A binder at this site on the putative HNH nuclease YajD had to satisfy mixed chemistry. Leucines and alanines on helices lay beside loops rich in glycine and histidine, so hydrophobic surface, exposed backbone and polar side chains all needed partners within a small area.

Target sequence: MLKSCTYCGRIHDKKYICPQKKEALKKRQVKKKQGVSDFFHSSAKWTRKSKAIRERDHHLCQSCLHGLDGAGIRYTRDGLGVHHIVPISEDYDLRLDDDNLITLCRECHEKAESGSITRAALQAAVEAGR

Starting nanobody (VHH) sequence: QWQLVESGGGLVQAGGSLRLSCTASGFTGRIYAMGWYRQTAGNEREWVAFISVIDVINYADSVKGRFTISRDNAKNTVYLQMNSLKPEDTAVYYCAALTISIVGGRPRVYIYWGQGTPVTVSS

Every structure here was predicted, and each outcome came from a computed interface score rather than an experiment. Numbering runs sequentially along each chain, not by an antibody scheme. All substitutions were in the binder, and each mutant was made from and compared with the incumbent, the best design up to that point.

## N58I+Y110F

Binder Asn58, in CDR2, hydrogen-bonded to the backbone of target Gly67 and Gly72 and also lay against Gly70. In CDR3, Tyr110 made a hydrogen bond from its backbone to target Tyr75. The mutant scored far below the starting design and could not be placed reliably on the target. Phenylalanine retains the backbone groups of tyrosine, so suspicion fell on the loss of the asparagine amide, although the substitutions were not separated.

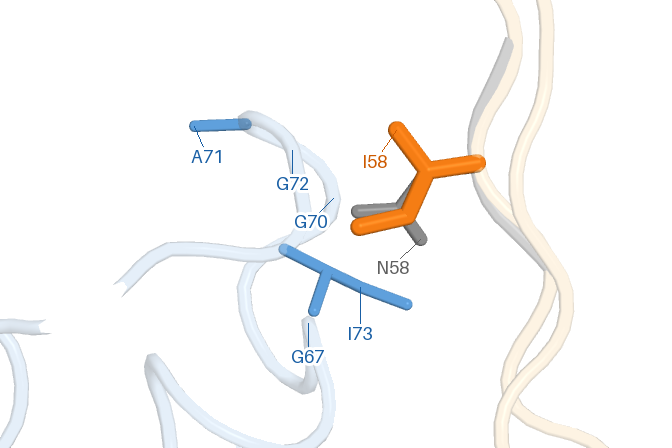
N58I overlaid on the earlier pose near target Gly67, Gly70 and Gly72, with the old side chain gray, the new one orange and target residues blue. Throughout, dashed lines are the polar contacts of just the one model drawn; some don't hold up in repeat predictions, and the text doesn't count them.

## A33L+P107H

Ala33 in CDR1 touched target Ile73, and Pro107 in CDR3 rested on target His58. Predicted affinity was higher, and this mutant became the incumbent.

Leu33 stayed on target Ile73. His107 hydrogen-bonded to target Glu55 and His58, contacted His59, and bonded through its backbone to Arg77. Elsewhere, binder Tyr32 lost contact with target His66, while binder Thr99 and Val109 let go of target Tyr75. An imidazole can both donate and accept hydrogen bonds, which plausibly suited this polar patch, but the larger side chain at 33 may also have contributed.

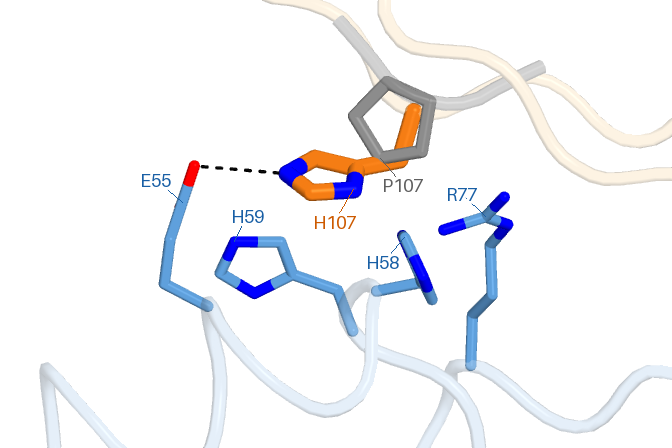
P107H beside target Glu55, His58, His59 and Arg77.

## V53F+V56L

In CDR2, Val53 only grazed target His66 and Ala128, whereas Val56 sat against target Leu68. Enlarging both gave a mutant that ranked far lower, with no dependable binding mode. Both positions remained hydrophobic, so crowding or altered loop shape seemed likelier than a mismatch in polarity. Either substitution could have been responsible.

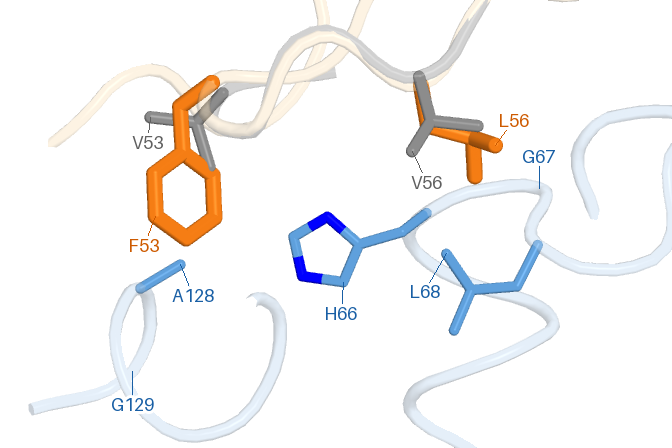
V53F+V56L overlaid on the earlier pose, with target His66, Leu68 and Ala128.

## I100L

Ile100 in CDR3 spanned target His58, Leu60 and Leu65. The leucine mutant was expected to be a weaker binder than the incumbent. Leu100 kept target His58 and Leu60 but no longer reached Leu65, while binder Val109 gained contact with target Leu60. Because leucine and isoleucine are isomers, the result suggested that branching mattered here, with isoleucine covering the patch more completely.

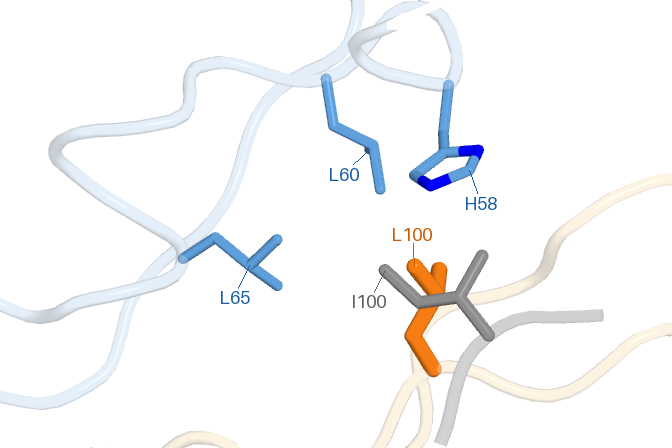
I100L with target His58, Leu60 and Leu65.

## R30L+I54P

Arg30 in CDR1 hydrogen-bonded to the backbone of target Ala128 and Arg130, and Ile54 in CDR2 lay across target His66, Ala124 and Ala125. The pair was far inferior by the score, and the prediction settled on no clear complex. Leucine cannot make side-chain hydrogen bonds, while proline shortens a hydrophobic contact and constrains the loop backbone. Their shares of the loss were unresolved.

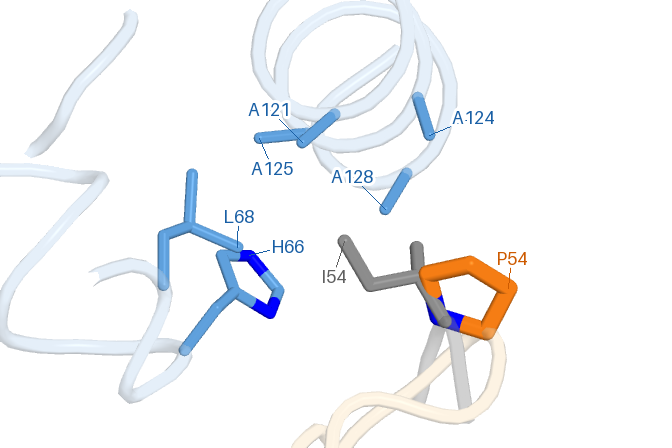
I54P superimposed on the earlier pose near target His66, Ala124 and Ala125.

## Y32L

In the incumbent, Tyr32 of CDR1 hydrogen-bonded to target His58 and leaned on Leu65. With leucine there, predicted affinity was much lower, and the binder's placement became uncertain. Tyrosine probably served this mixed surface by offering a ring to the hydrophobic part and a hydroxyl to the polar part. Leucine has neither that reach nor that polar tip.

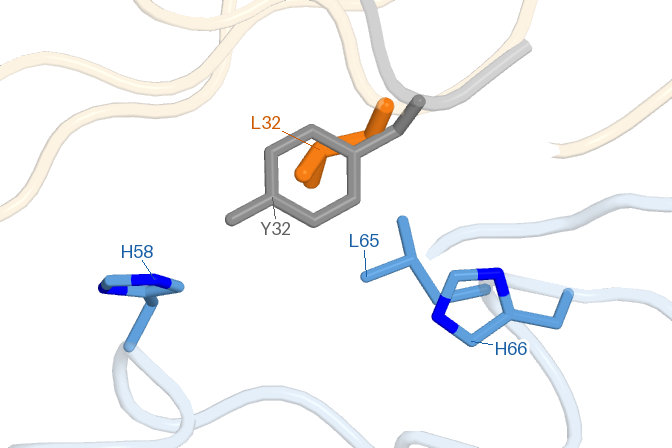
Y32L near target His58, Leu65 and His66.

## R30D

This substitution reversed the charge of binder Arg30, which bonded to the backbone of target Ala128 and Arg130. It ranked far below the incumbent. Asp30 held no persistent contact with the target, although binder Val109 regained target Tyr75. The end of the target's last helix presents carbonyl oxygens, so a carboxylate may have been repelled there as well as being unable to donate hydrogen bonds.

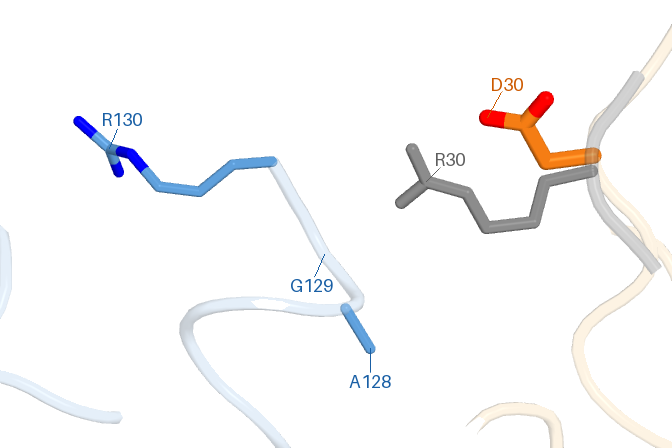
R30D with target Ala128, Gly129 and Arg130.

## I54F+N58L

Binder Ile54 covered target His66, Ala124 and Ala125, and binder Asn58 hydrogen-bonded to the backbone of target Gly67 and Gly72. The mutant scored far below the incumbent and yielded no trustworthy pose. A phenyl ring may have been too bulky against the helices, and leucine at 58, like isoleucine earlier, offered the glycine backbone no polar partner. Neither explanation was tested alone.

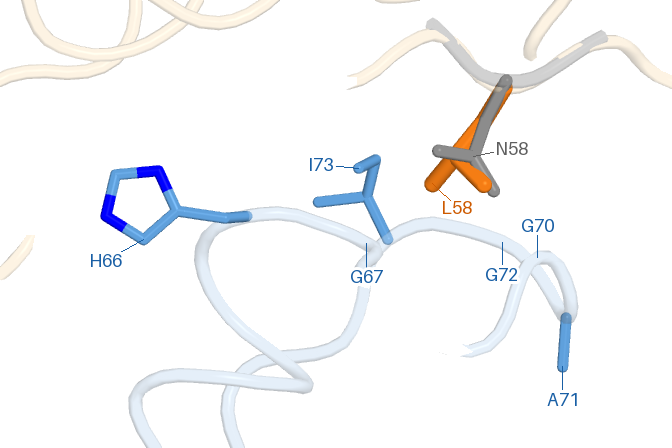
N58L laid over the earlier pose near target Gly67, Gly70 and Gly72.

## I100Y+V109Q

Within CDR3, Ile100 contacted target His58, Leu60 and Leu65, while Val109 just brushed target Leu60 and Arg77. A much weaker binder was predicted, without a well-defined interface. Both substitutions brought larger, more polar groups toward target Leu60, which may have disrupted a closely fitted hydrophobic patch.

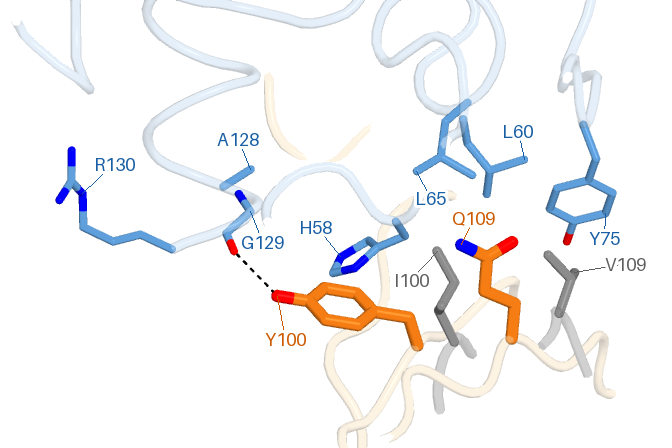
I100Y+V109Q with target His58, Leu60, Leu65 and Tyr75.

## R30Q

Glutamine replaced binder Arg30, removing the charged group near the backbone of target Ala128 and Arg130. Predicted affinity was essentially unchanged, and the incumbent stayed. Gln30 made only glancing contact with target Ala128, and binder Val109 picked up target Tyr75. The arginine's hydrogen bonds thus appeared dispensable, which supported the idea that aspartate had brought a penalty of its own.

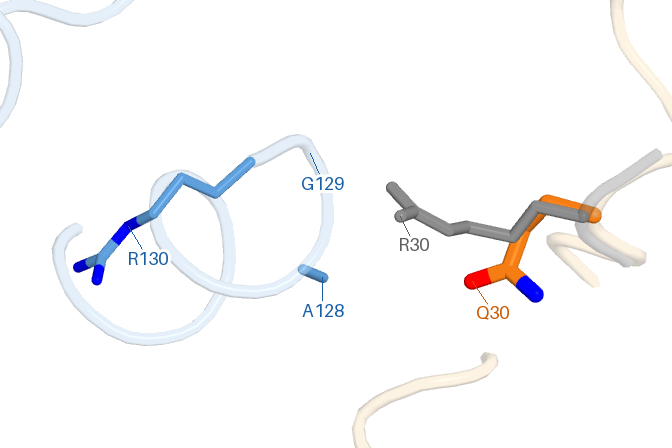
R30Q beside target Ala128, Gly129 and Arg130.

## R30S

Binder Arg30, with the same bonds to the target's terminal backbone, was next shortened to serine. This mutant ranked lower. Ser30 had no lasting target contact, and binder Leu98 lost target Tyr75, although binder Trp47 gained target Ile73 and binder Val109 gained Tyr75. Set against glutamine, the result suggested that a neutral residue at 30 needed enough size to reach the target.

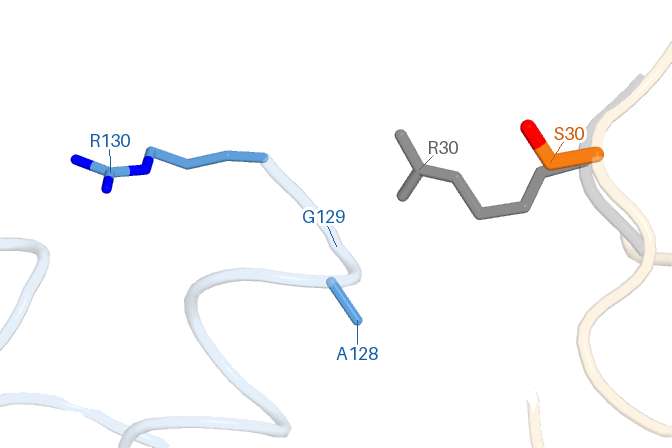
R30S near target Ala128, Gly129 and Arg130.

## I54H

Binder Ile54, which bridged target His66 and the helical Ala124 and Ala125, was changed alone. The histidine mutant was far inferior by the score, and no convincing complex emerged. Alanine methyl groups offer little to a polar ring. Together with the mutants carrying proline and phenylalanine here, this pointed to a preference for a branched aliphatic side chain.

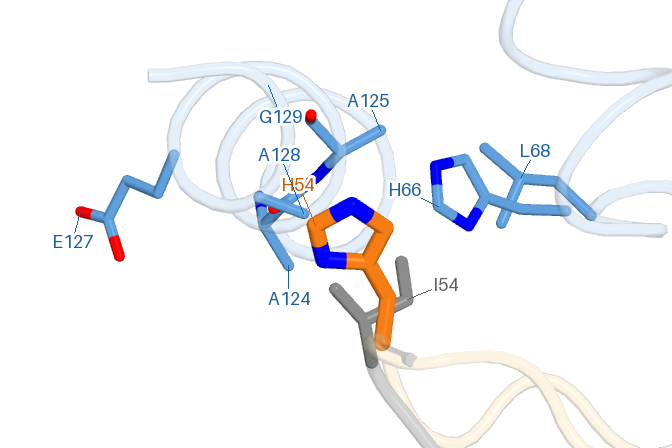
I54H overlaid on the earlier pose, with target His66, Ala124 and Ala125.

## L98I

Leu98 in CDR3 rested against target Tyr75. Its isomer scored above the incumbent and was carried forward. Ile98 kept that contact, binder Val109 joined it on target Tyr75, and binder Arg30 added a hydrogen bond to the backbone of target Gly129. Branching closer to the backbone may have adjusted how CDR3 sat, but the contacts at 98 itself did not explain the gain.

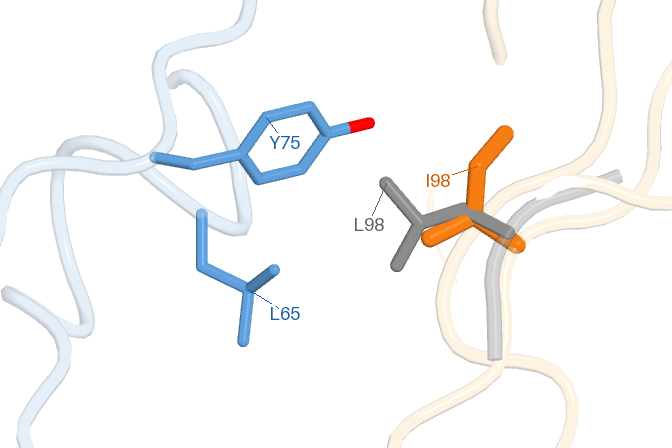
L98I with target Leu65 and Tyr75.

## R30I+F50T

Binder Arg30 now hydrogen-bonded to the backbone of target Ala128, Gly129 and Arg130, and Phe50 in CDR2 touched target Ile73. The mutant was expected to be a stronger binder, and both substitutions passed into the incumbent.

Ile30 lay against target Gly129, and Thr50 against target Gly72. Binder Tyr32 regained target His66, and binder Leu33 reached target His66 and Gly67, while binder Asn58 lost its hydrogen bond and packing with target Gly72. Removing the phenyl ring may have let CDR1 settle closer, with isoleucine supplying enough neutral bulk at 30. Neither substitution could be credited separately.

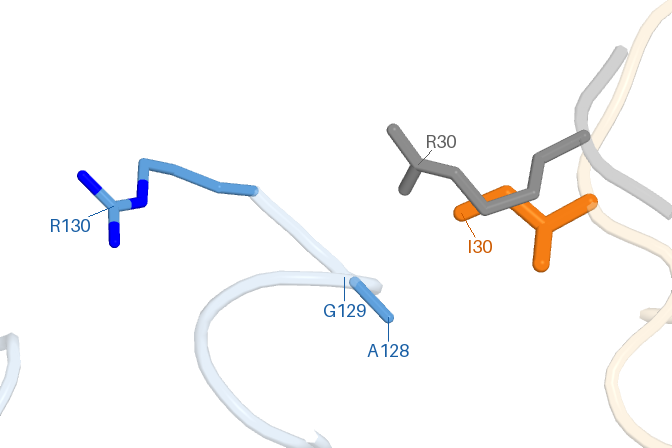
R30I beside target Ala128, Gly129 and Arg130.

## S52H+I100L

Ser52 in CDR2 sat against target His66, and binder Ile100 still covered target His58, Leu60 and Leu65. Predicted affinity was far lower, and the binding geometry was unresolved. I100L had already been unfavorable alone in an earlier incumbent. Histidine at 52 may have added crowding against target His66, though the changed background prevented a clean comparison.

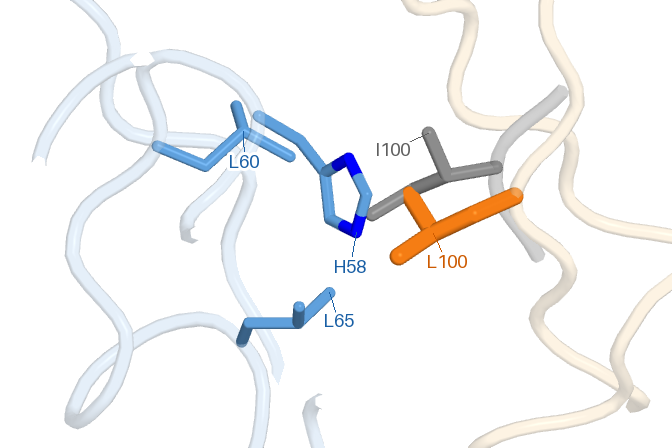
I100L near target His58, Leu60 and Leu65.

## G35E+I111F

Gly35 in CDR1 lay at the edge of contact with target Ile73, and Ile111 in CDR3 pressed on target Ile73 and Tyr75. The mutant ranked far lower and had no reliable placement. Glutamate could have introduced a buried charge where there had been no side chain, and phenylalanine could have overfilled the same hydrophobic region.

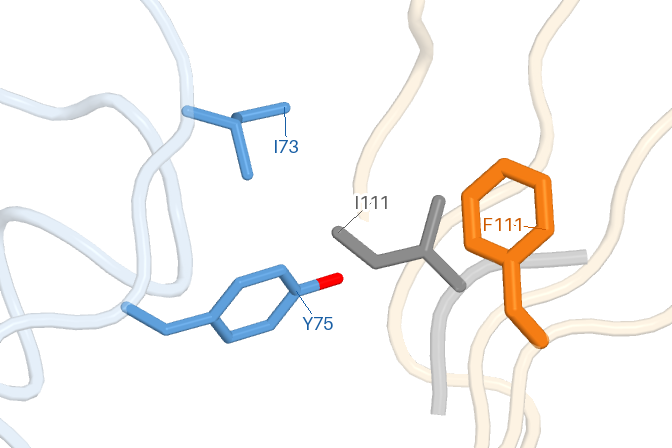
I111F with target Ile73 and Tyr75.

## N58D

Binder Asn58 retained a hydrogen bond to the backbone of target Gly67 and a contact with Gly70. Despite its similar shape, aspartate scored far below the incumbent. Asp58 merely skimmed target Gly70 and Ala71, binder Leu33 lost target His66, and binder Ile111 lost target Ile73. The likely requirement was a hydrogen-bond donor for a backbone carbonyl, something the aspartate, isoleucine and leucine side chains all lack.

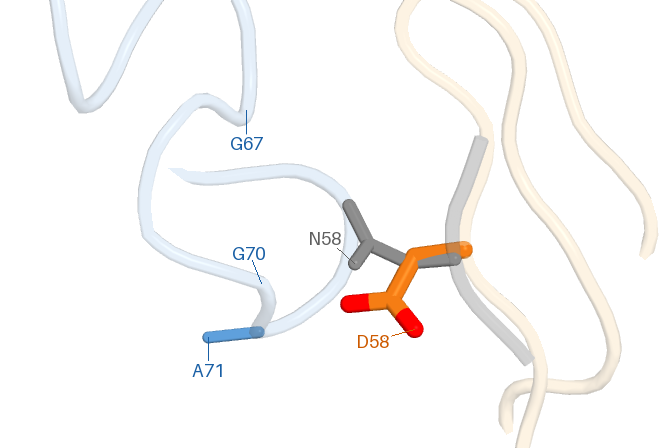
N58D beside target Gly67, Gly70 and Ala71.

## S52T

Threonine added a methyl group to binder Ser52, which contacted target His66. The mutant was expected to be a much weaker binder, and its position on the target was poorly defined. Since the hydroxyl remained, tight space or intolerance of branching was the likelier cause. Limited room would also fit the mutant carrying histidine here.

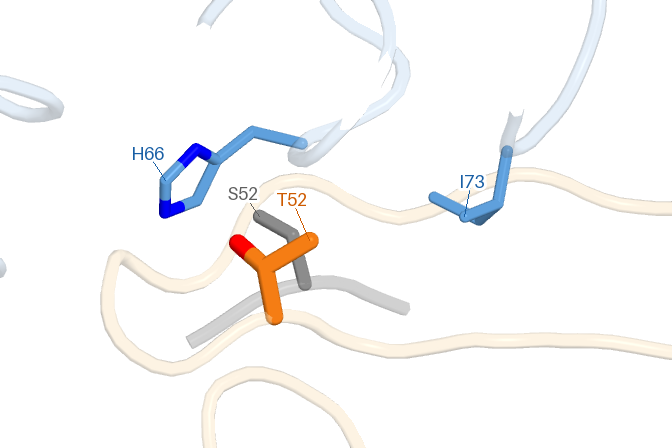
S52T with target His66 and Ile73.

## The resulting design and the site's preferences

The best design was the incumbent established by R30I+F50T. It carried R30I+A33L+F50T+L98I+P107H, ranked far higher than the start, and had a confidently predicted interface.

Final sequence: QWQLVESGGGLVQAGGSLRLSCTASGFTGIIYLMGWYRQTAGNEREWVATISVIDVINYADSVKGRFTISRDNAKNTVYLQMNSLKPEDTAVYYCAAITISIVGGRHRVYIYWGQGTPVTVSS

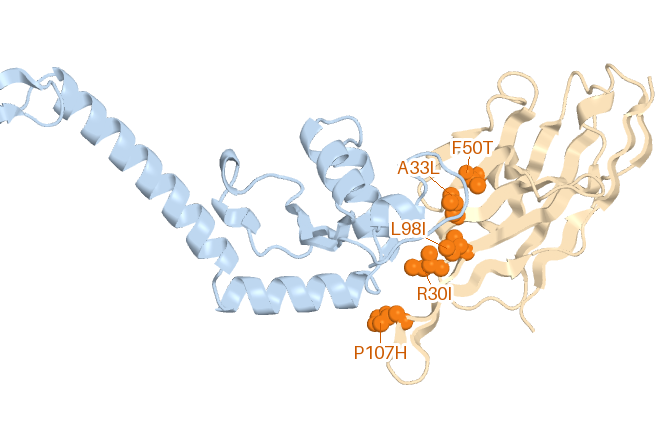
The final complex, with the target pale blue, the binder pale orange and side chains that differ from the start shown as orange spheres.

The predictions favored closely fitted aliphatic side chains over the target's hydrophobic surface. Binder Ile54 covered target His66, Ala124 and Ala125, binder Ile100 covered target Leu60 and Leu65, and binder Ile98 and Ile111 met target Ile73 and Tyr75. Isoleucine outranked leucine at both 98 and 100. Binder Leu33, Val56 and Val109 extended this surface, while framework Tyr37 and Trp47 supported the target loop at Ile73 and Gly72.

At the polar patches, the favored side chains could donate hydrogen bonds: binder Asn58 to the backbone of target Gly67, binder Tyr32 to target His58, and binder His107 to target Glu55 and His58. Binder position 52 did best as a small serine. Position 30 accepted arginine or glutamine, and isoleucine alongside Thr50. The evidence for Ile30 with Thr50, and for Leu33 with His107, applied only to each pair.

The predictions argued against aspartate at binder positions 30 and 58, serine at 30, leucine at 32, histidine at 54 and even slight enlargement at 52. Less directly, the paired substitutions cautioned against putting aromatic rings where valine or isoleucine already fitted.